# Antibody variants against ribosomal protein bS16

The target was small ribosomal subunit protein bS16 from Bacteria candidate phyla.

Target sequence: MLMIRLKGIGKKHQRSFRLVIQEKRSKLLGKFIEDLGWYNPHTNKSEISKDRVAHWIKVGAQPSMTVAQVLKKAKIPVPAGIKTSKTYAPKKVVEVSAK

Starting antibody Fv, numbered sequentially along each chain: VH: EVQLVQSGAEVKKPGASVKVSCKASGYTFTINNMYWVRQAPGQGLEWIGEIDPSDGETNFNEKFKSRATLTVDTSTSTAYLELSSLRSEDTAVYYCARLRFSDYWGQGTLVTVSS VL: DIQMTQSPSSLSASVGDRVTITCKASQNIEIALAWFQQKPGKAPKGLIRSATVLLSGVPSRFSGSGSGTDFTLTISSLQPEDFATYYCQQAADNPITFGQGTKVEIK

Backbone model:
Amino acid sequence: MLMIRLKGIGKKHQRSFRLVIQEKRSKLLGKFIEDLGWYNPHTNKSEISKDRVAHWIKVGAQPSMTVAQVLKKAKIPVPAGIKTSKTYAPKKVVEVSAK
Amino acid sequence: EVQLVQSGAEVKKPGASVKVSCKASGYTFTINNMYWVRQAPGQGLEWIGEIDPSDGETNFNEKFKSRATLTVDTSTSTAYLELSSLRSEDTAVYYCARLRFSDYWGQGTLVTVSS
Amino acid sequence: DIQMTQSPSSLSASVGDRVTITCKASQNIEIALAWFQQKPGKAPKGLIRSATVLLSGVPSRFSGSGSGTDFTLTISSLQPEDFATYYCQQAADNPITFGQGTKVEIK
């Protein structure tokens, strides 16, 4: 299964990300098929290849929910049915996880 | 094949305006931003701004924001840079470019500003 | 504005030499760094994006490294067609800015 993923770079409190196409079960750090660009959540700036993202989606690669949010911000089409926001659990469920 | 073809050289007087065109072919015009970069004779490269042809959204170098206008005509796949209130310091070669993932540049348009 | 400072400003090297050009950003730009080559009378040509990613059609003797503030363009075995001026460019923050250039001359 091909996935479109964010690969973290930089310091943990000021992280930027590479956007990469990768096999779902890849265990090798840094092993990916193609680098599709980068995203900085602090500045909300990005450089993402619309052509290459569109290609990989067409051949069945799956963007995560986080990737789909980034793609939407970059004005890149996202496949129908992929959520771009979380479905919130009821408050009681959240407090159970805190216990 | 991707081509970016710019309008011809211009000679202008201080205070005038210039409008440089950049006609794109060989790709879907609206899929990539169009960048505008200039280079004064013997000098380095300076970013003017960029435009997203899909919605007309622009980002400018603040240095040019009050004098530069970026537009597109999607029906002719043409981008335009207009620079007003020209000064001798604006003498440069002006480039349109498609950058990053596929690198294509126009041939450049020399704009000469002299009294 | 983020200043991009290149070193050296110029160099001379022989065909086959390993050439290294550095670029320093005035603040952290992560990997938002590109390298360009420009020959006299020609438009610039992109070589590398995202600090390390070689563009299509660029010879494999070119490579980029670095992240944060310190970046390097390396030509592993200089060829006669590589004499040119090289520019780095940051795109982490507006305005997009270029280094002042490094002129590579071949003996």

All structures and binding outcomes here were computed, not measured.

## 1. Heavy F101M

Heavy Phe101 in CDR-H3 lay against target Gly37, Glu47, Ile48 and Ser49. F101M left the antibody a weaker predicted binder than the starting template. Methionine kept the other contacts but lost Gly37. A flat ring probably covers the exposed backbone of a glycine better than a flexible chain does.

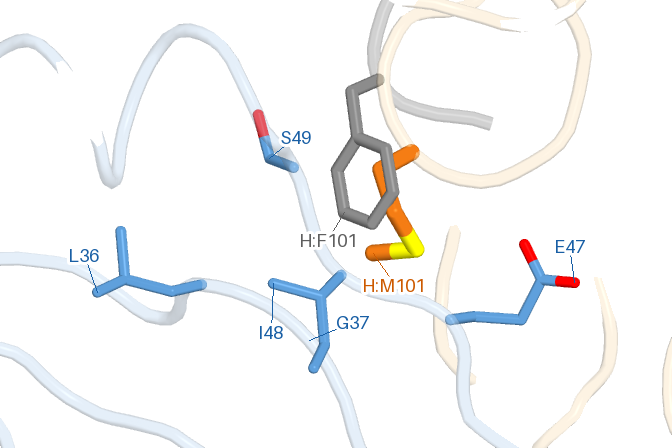
Heavy F101M near target Gly37, Glu47, Ile48 and Ser49, with the old side chain gray, the new one orange and target residues blue. Each close-up shows one of several predicted models, with close polar atoms joined by dashes; a bond that most other predictions lack is treated as absent in the text.

## 2. Heavy R100T and light E30G

Heavy Arg100 formed a salt bridge with target Glu47, and light Glu30 in CDR-L1 rested on target Ser16. This variant improved predicted binding and became the template.

Heavy Thr100 touched Glu47 without the charge pairing, while light Gly30 only grazed Ser16. CDR-L3 gained contacts: light Ala91 met target Trp38, and light Ala92 and Asp93 engaged target Thr43. Smaller residues may have let that loop settle, though neither change was tested alone.

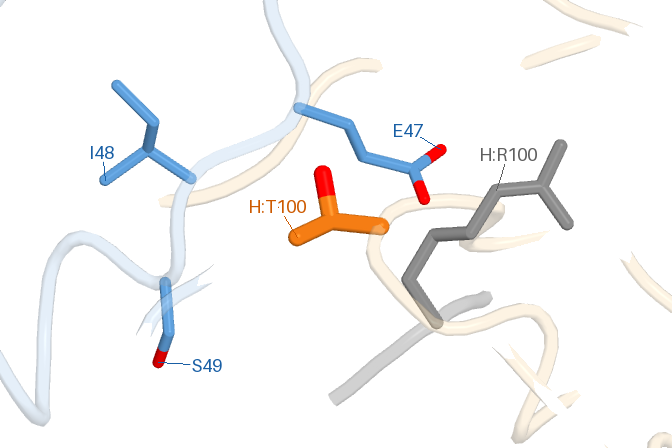
Heavy R100T beside target Glu47, Ile48 and Ser49.

## 3. Light S50N and D93Y

Light Ser50 in CDR-L2 hydrogen-bonded through its backbone to target Arg18, and light Asp93 leaned on target Thr43. With S50N and D93Y, predicted binding went down sharply.

Light Tyr93 still touched Thr43, but light Asn50 left Arg18 for target Asp35 and Gly37. Neighbouring light Arg49 switched its salt bridge from Asp35 to target Glu47. The larger residue at light 50 may have disturbed this polar network, although D93Y could share the cost.

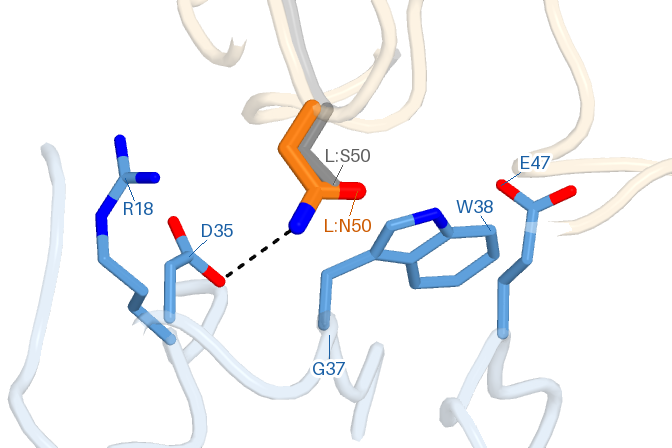
Light S50N among target Arg18, Asp35, Gly37, Trp38 and Glu47.

## 4. Heavy T100R and light A91Y

Heavy Thr100 touched target Glu47, while light Ala91 contacted target Trp38 and made a backbone hydrogen bond to target Lys45. The T100R and A91Y variant was predicted to lower affinity.

The restored arginine did not recover its salt bridge. Light Tyr91 reached Trp38 and Glu47 but lost the backbone bond. Light Asp93 paired with Lys45, and CDR-L3 let go of target Thr43. Two bulky residues near Glu47 may have crowded the loops.

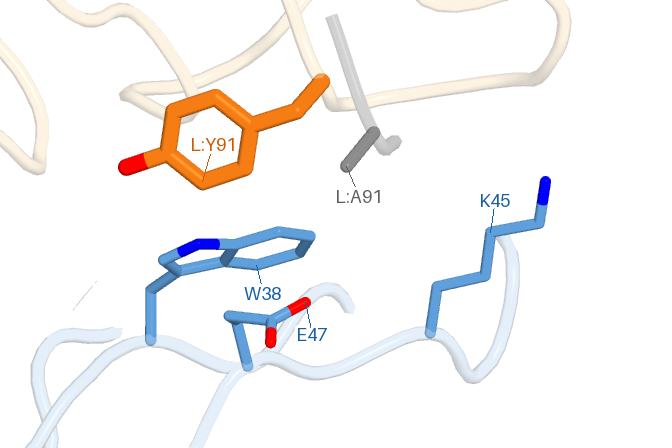
Light A91Y with target Trp38, Lys45 and Glu47.

## 5. Light A92I

The backbone of light Ala92 hydrogen-bonded to target Thr43. With A92I introduced, computed affinity fell. Isoleucine reached target Trp38 and Asn40, but the hydrogen bond disappeared, as did the contact between light Asp93 and Thr43. The extra hydrophobic surface apparently did not compensate for loosening the loop's hold.

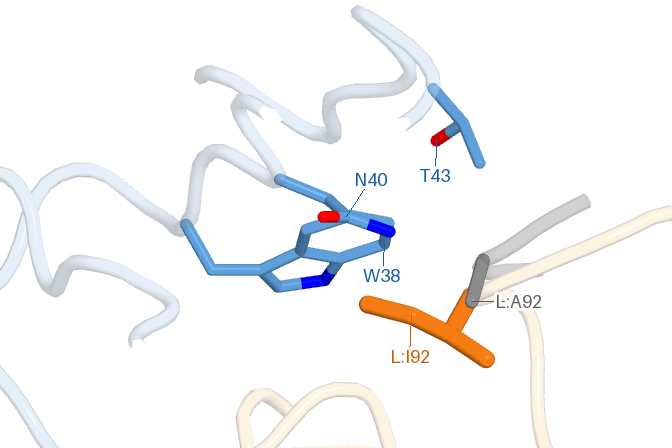
Light A92I near target Trp38, Asn40 and Thr43.

## 6. Heavy D55N and light I31F

Heavy Asp55 in CDR-H2 formed a salt bridge with target Lys75, and light Ile31 nestled against target Ile9, Arg18 and Trp38. With D55N and I31F, the antibody likely ranked far below the template as a predicted binder.

Neutral heavy Asn55 scarcely reached Lys75. Light Phe31 kept the same partners, but CDR-L3 lost contacts with target Thr43 and Lys45. The missing charge, a ring wedging the light chain away, or both could have been responsible.

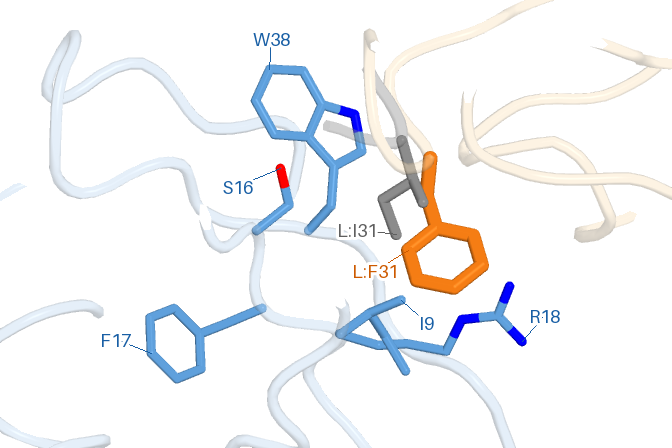
Light I31F against target Ile9, Ser16, Arg18 and Trp38.

## 7. Light N28S and D93G

Light Asn28 brushed target Gln14, and light Asp93 rested on target Thr43. N28S with D93G left the antibody a weaker binder in the prediction.

Light Ser28 made no lasting contact. Light Gly93 gained a backbone hydrogen bond to target Lys45, while light Asn94 lost its hold on that lysine. Glycine may have let the loop rearrange, but its effect was not separated from that of N28S.

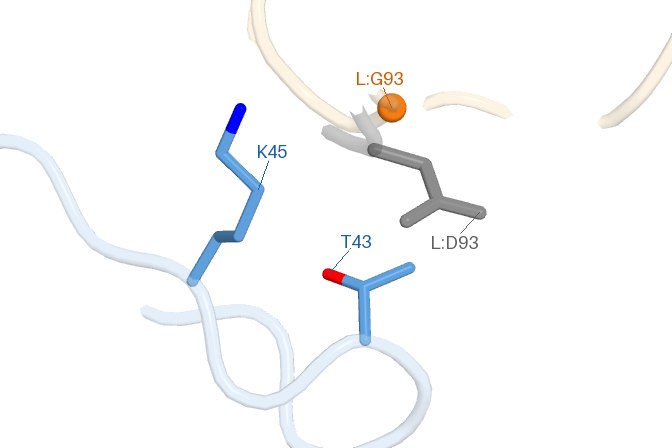
Light D93G with target Thr43 and Lys45.

## 8. Heavy L99Y

Heavy Leu99 in CDR-H3 made only glancing contact with target Glu47. L99Y improved predicted binding and was carried forward into the template.

Tyrosine lay against Glu47 and hydrogen-bonded to the backbone of target Ser46. Light Arg49 also gained packing against target Asp35, while heavy Ile31 lost target Lys50. The ring probably filled spare room and placed its hydroxyl at a strand backbone, a polar contact that leucine's side chain cannot make.

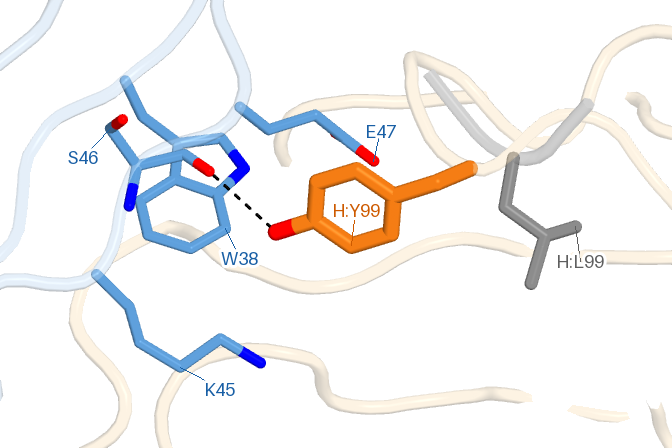
Heavy L99Y near target Trp38, Lys45, Ser46 and Glu47.

## 9. Light A91I

Light Ala91 sat against target Trp38, its backbone bonded to target Lys45. With A91I, predicted binding went down.

Isoleucine retained both interactions and added target Glu47. However, heavy Thr100 shifted from Glu47 to target Ser49, and light Ala92 and Asp93 lost target Thr43. The same Thr43 loss had accompanied tyrosine here, suggesting that bulk at light 91 displaces the rest of CDR-L3.

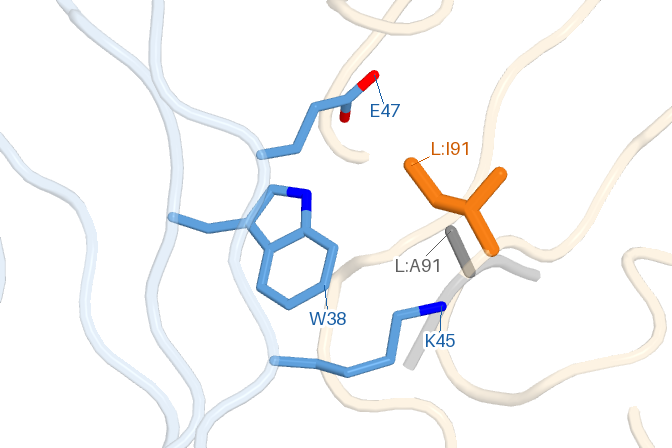
Light A91I beside target Trp38, Lys45 and Glu47.

## 10. Heavy E57D

Heavy Glu57 in CDR-H2 was salt-bridged to target Lys75. E57D was predicted to preserve affinity, and the template stayed unchanged. Aspartate maintained the bridge, presumably because the flexible lysine could accommodate a shorter acid.

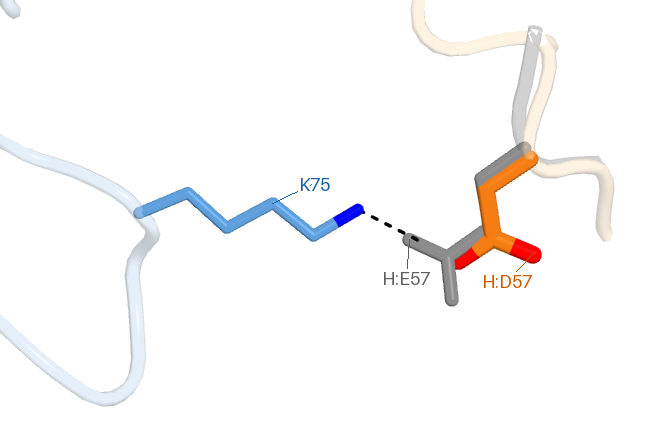
Heavy E57D with target Lys75.

## 11. Heavy S102K and light N28Y

Heavy Ser102 lay just within reach of target Glu47, and light Asn28 hydrogen-bonded to target Gln14 in this template. With S102K and N28Y introduced, computed affinity held steady, and neither change was kept.

Heavy Lys102 formed a salt bridge with Glu47, while heavy Thr100 moved off it to target Ser49. Light Tyr28 lay on Gln14 and bonded to the backbones of Gln14 and target Ile9. These new polar contacts may only have repaid the cost of shedding water, or the changes may have offset each other.

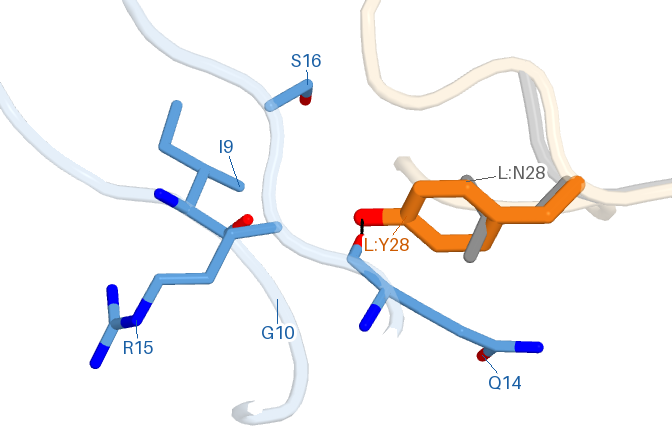
Light N28Y near target Ile9, Gly10, Gln14 and Ser16.

## 12. Light R49H

Light Arg49, a framework residue, held target Asp35 through a salt bridge, packing and a hydrogen bond to its backbone. With R49H, the antibody likely ranked below the template in predicted binding. Histidine lost Asp35 entirely and only skimmed target Glu47. Being shorter and mostly uncharged, it probably could not replace arginine's reach or charge.

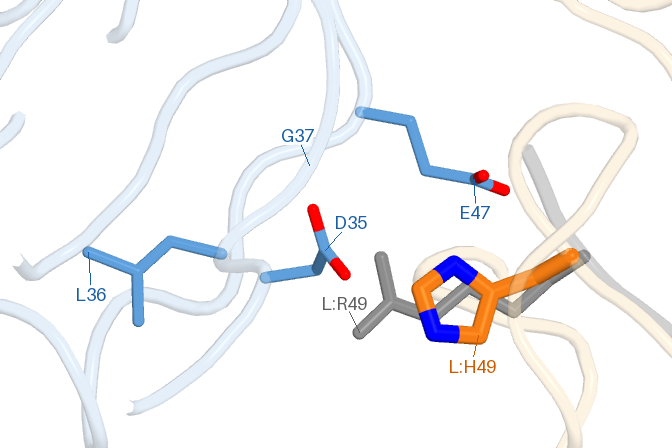
Light R49H near target Asp35, Leu36, Gly37 and Glu47.

## 13. Light S50T and N94V

Light Ser50 made a backbone bond to target Arg18, while light Asn94 lay against target Lys45 and hydrogen-bonded to it. S50T with N94V left the antibody a much weaker predicted binder.

Light Thr50 kept its bond and added target Gly37, but light Val94 hardly met Lys45. Light Asp93 paired with the lysine instead, and light Ala91 lost both Lys45 and target Trp38. Removing the amide plausibly unseated CDR-L3, though crowding at light 50 may also have contributed.

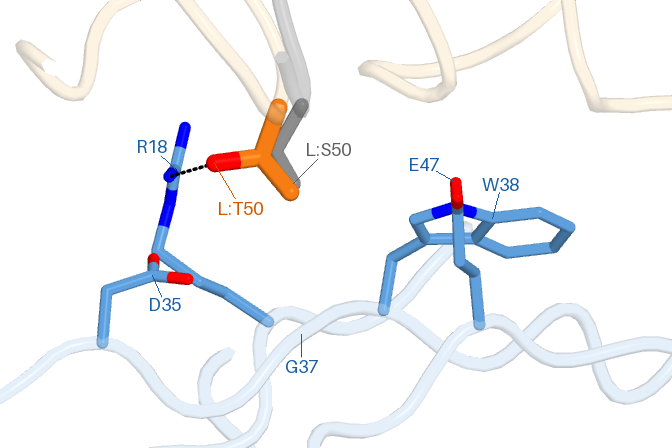
Light S50T among target Arg18, Asp35, Gly37, Trp38 and Glu47.

## 14. Light A32L and T52W

Light Ala32 touched target Trp38, and light Thr52 hydrogen-bonded to target Arg18. Together, A32L and T52W greatly reduced predicted binding. The variant could not be placed on the target reliably, so no new contacts could be read. Both changes enlarged small interface residues, making a clash at either site plausible.

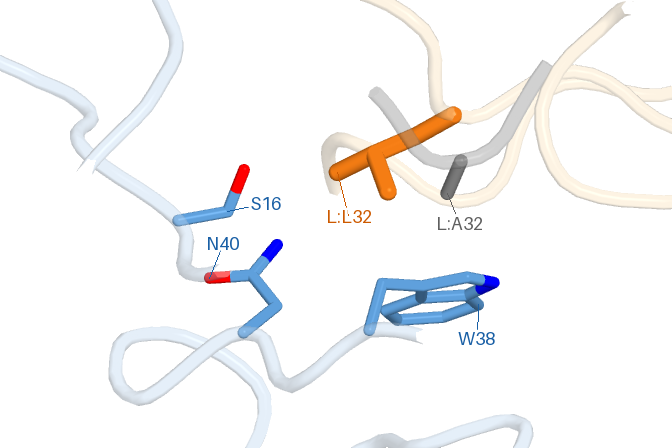
Light A32L with target Ser16, Trp38 and Asn40.

## 15. Light G30N

Light Gly30 was in marginal contact with target Ser16. With G30N, modelled binding went down steeply.

Asparagine packed against Ser16 and hydrogen-bonded to it, and heavy Ile31 gained a backbone bond to target Lys50. Yet light Ala91 lost target Trp38, heavy Thr100 lost target Glu47, and light Arg49 lost its packing on target Asp35. Glutamate had also touched Ser16 while Ala91 was off Trp38, suggesting that these side chains at light 30 hinder close seating.

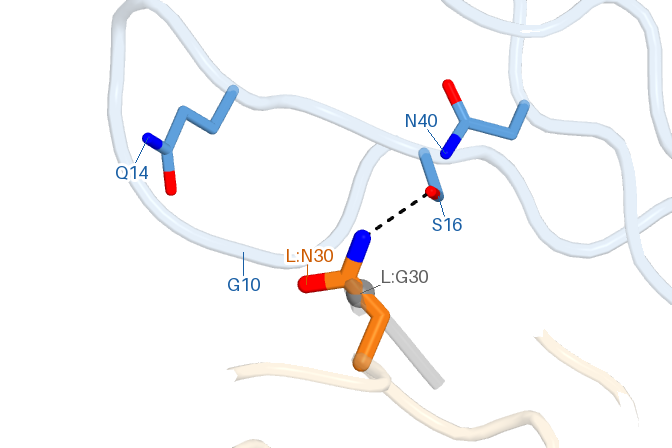
Light G30N near target Gly10, Gln14, Ser16 and Asn40.

## 16. Light N28Q and A32K

Light Asn28 hydrogen-bonded to target Gln14, and light Ala32 rested on target Trp38. The N28Q and A32K variant was predicted to lower affinity substantially.

Light Gln28 kept the bond, and light Lys32 extended across Trp38 to target Asn40. Heavy Tyr99, however, lost target Ser46 and Glu47. Since the leucine-bearing variant had also fared badly, limited room at light 32 seemed likely, although neither substitution there was tested alone.

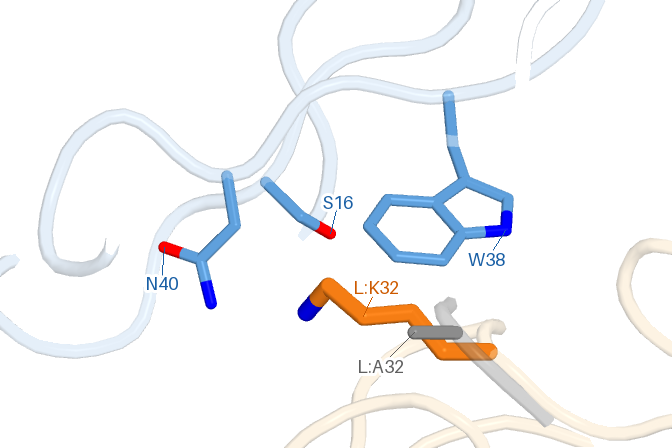
Light A32K beside target Ser16, Trp38 and Asn40.

## 17. Heavy F101Y and light A92G

Heavy Phe101 covered target Gly37, Glu47 and Ser49, with a backbone bond to Glu47. Light Ala92 made its backbone bond to target Thr43. With F101Y and A92G introduced, computed affinity fell markedly.

Heavy Tyr101 retained only Ser49, light Gly92 lost its bond, and heavy Tyr99 came away from target Ser46 and Glu47. The added hydroxyl may not have fitted, or glycine may have made CDR-L3 too flexible.

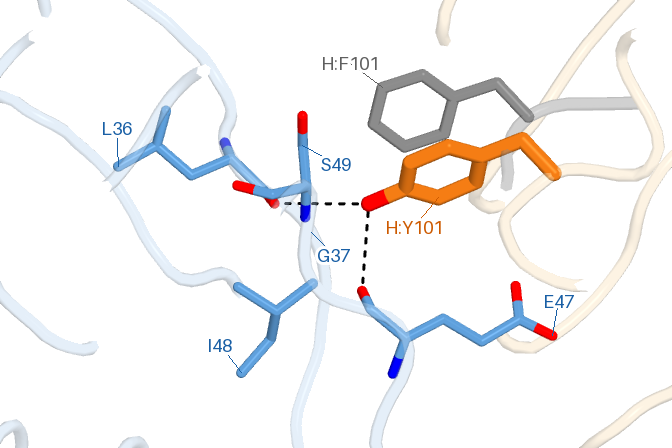
Heavy F101Y near target Gly37, Glu47, Ile48 and Ser49.

## 18. Light R49L

Light Arg49 gripped both the side chain and backbone of target Asp35. With R49L, the antibody likely ranked far below the template as a predicted binder, and no dependable binding pose emerged. Leucine offers neither charge nor side-chain hydrogen bonds, so this result, like that for histidine, suggested that arginine was an anchor.

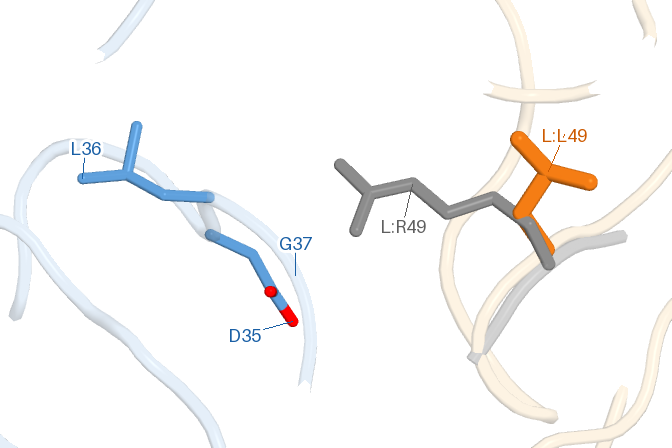
Light R49L with target Asp35, Leu36 and Gly37.

## The final design

The best design carried heavy L99Y, heavy R100T and light E30G. It was predicted to bind far better than the starting antibody, with a confidently modelled interface.

Final sequence: VH: EVQLVQSGAEVKKPGASVKVSCKASGYTFTINNMYWVRQAPGQGLEWIGEIDPSDGETNFNEKFKSRATLTVDTSTSTAYLELSSLRSEDTAVYYCARYTFSDYWGQGTLVTVSS VL: DIQMTQSPSSLSASVGDRVTITCKASQNIGIALAWFQQKPGKAPKGLIRSATVLLSGVPSRFSGSGSGTDFTLTISSLQPEDFATYYCQQAADNPITFGQGTKVEIK

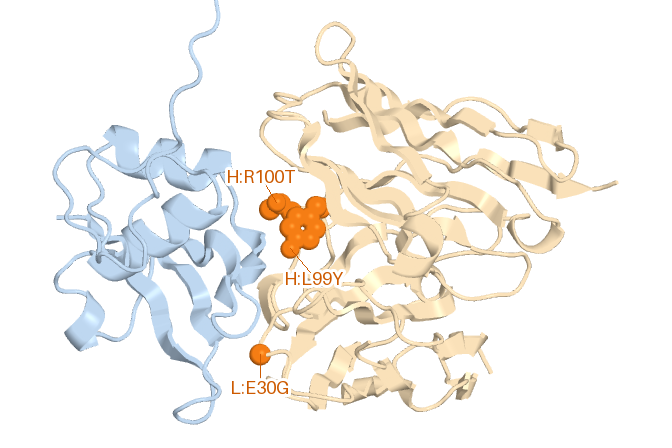
The final complex, with the target pale blue, the antibody pale orange and side chains that differ from the start as orange spheres.

## What this target wants from a binder

Along the target's strands, the predictions favored arginine at light 49 for target Asp35, phenylalanine at heavy 101 over target Gly37, and tyrosine at heavy 99 for target Ser46 and Glu47. Glu47 did not appear to need a salt bridge: neutral threonine served at heavy 100, and the variant with lysine at heavy 102 brought no gain.

Around target Trp38, they favored glycine at light 30 and alanine at light 91 and 92, with light Asn94 holding target Lys45. Evidence from paired changes also supported keeping light Ala32, Ile31, Ser50, Thr52 and Asp93. Target Lys75 was met by the acids at heavy 52, 55 and 57, and either glutamate or aspartate worked at the last of these.

The predictions disfavored replacing light Arg49, adding bulk near Trp38, and pulling CDR-L3 off target Thr43 and Lys45. A larger side chain often gained a local contact while costing others across the interface.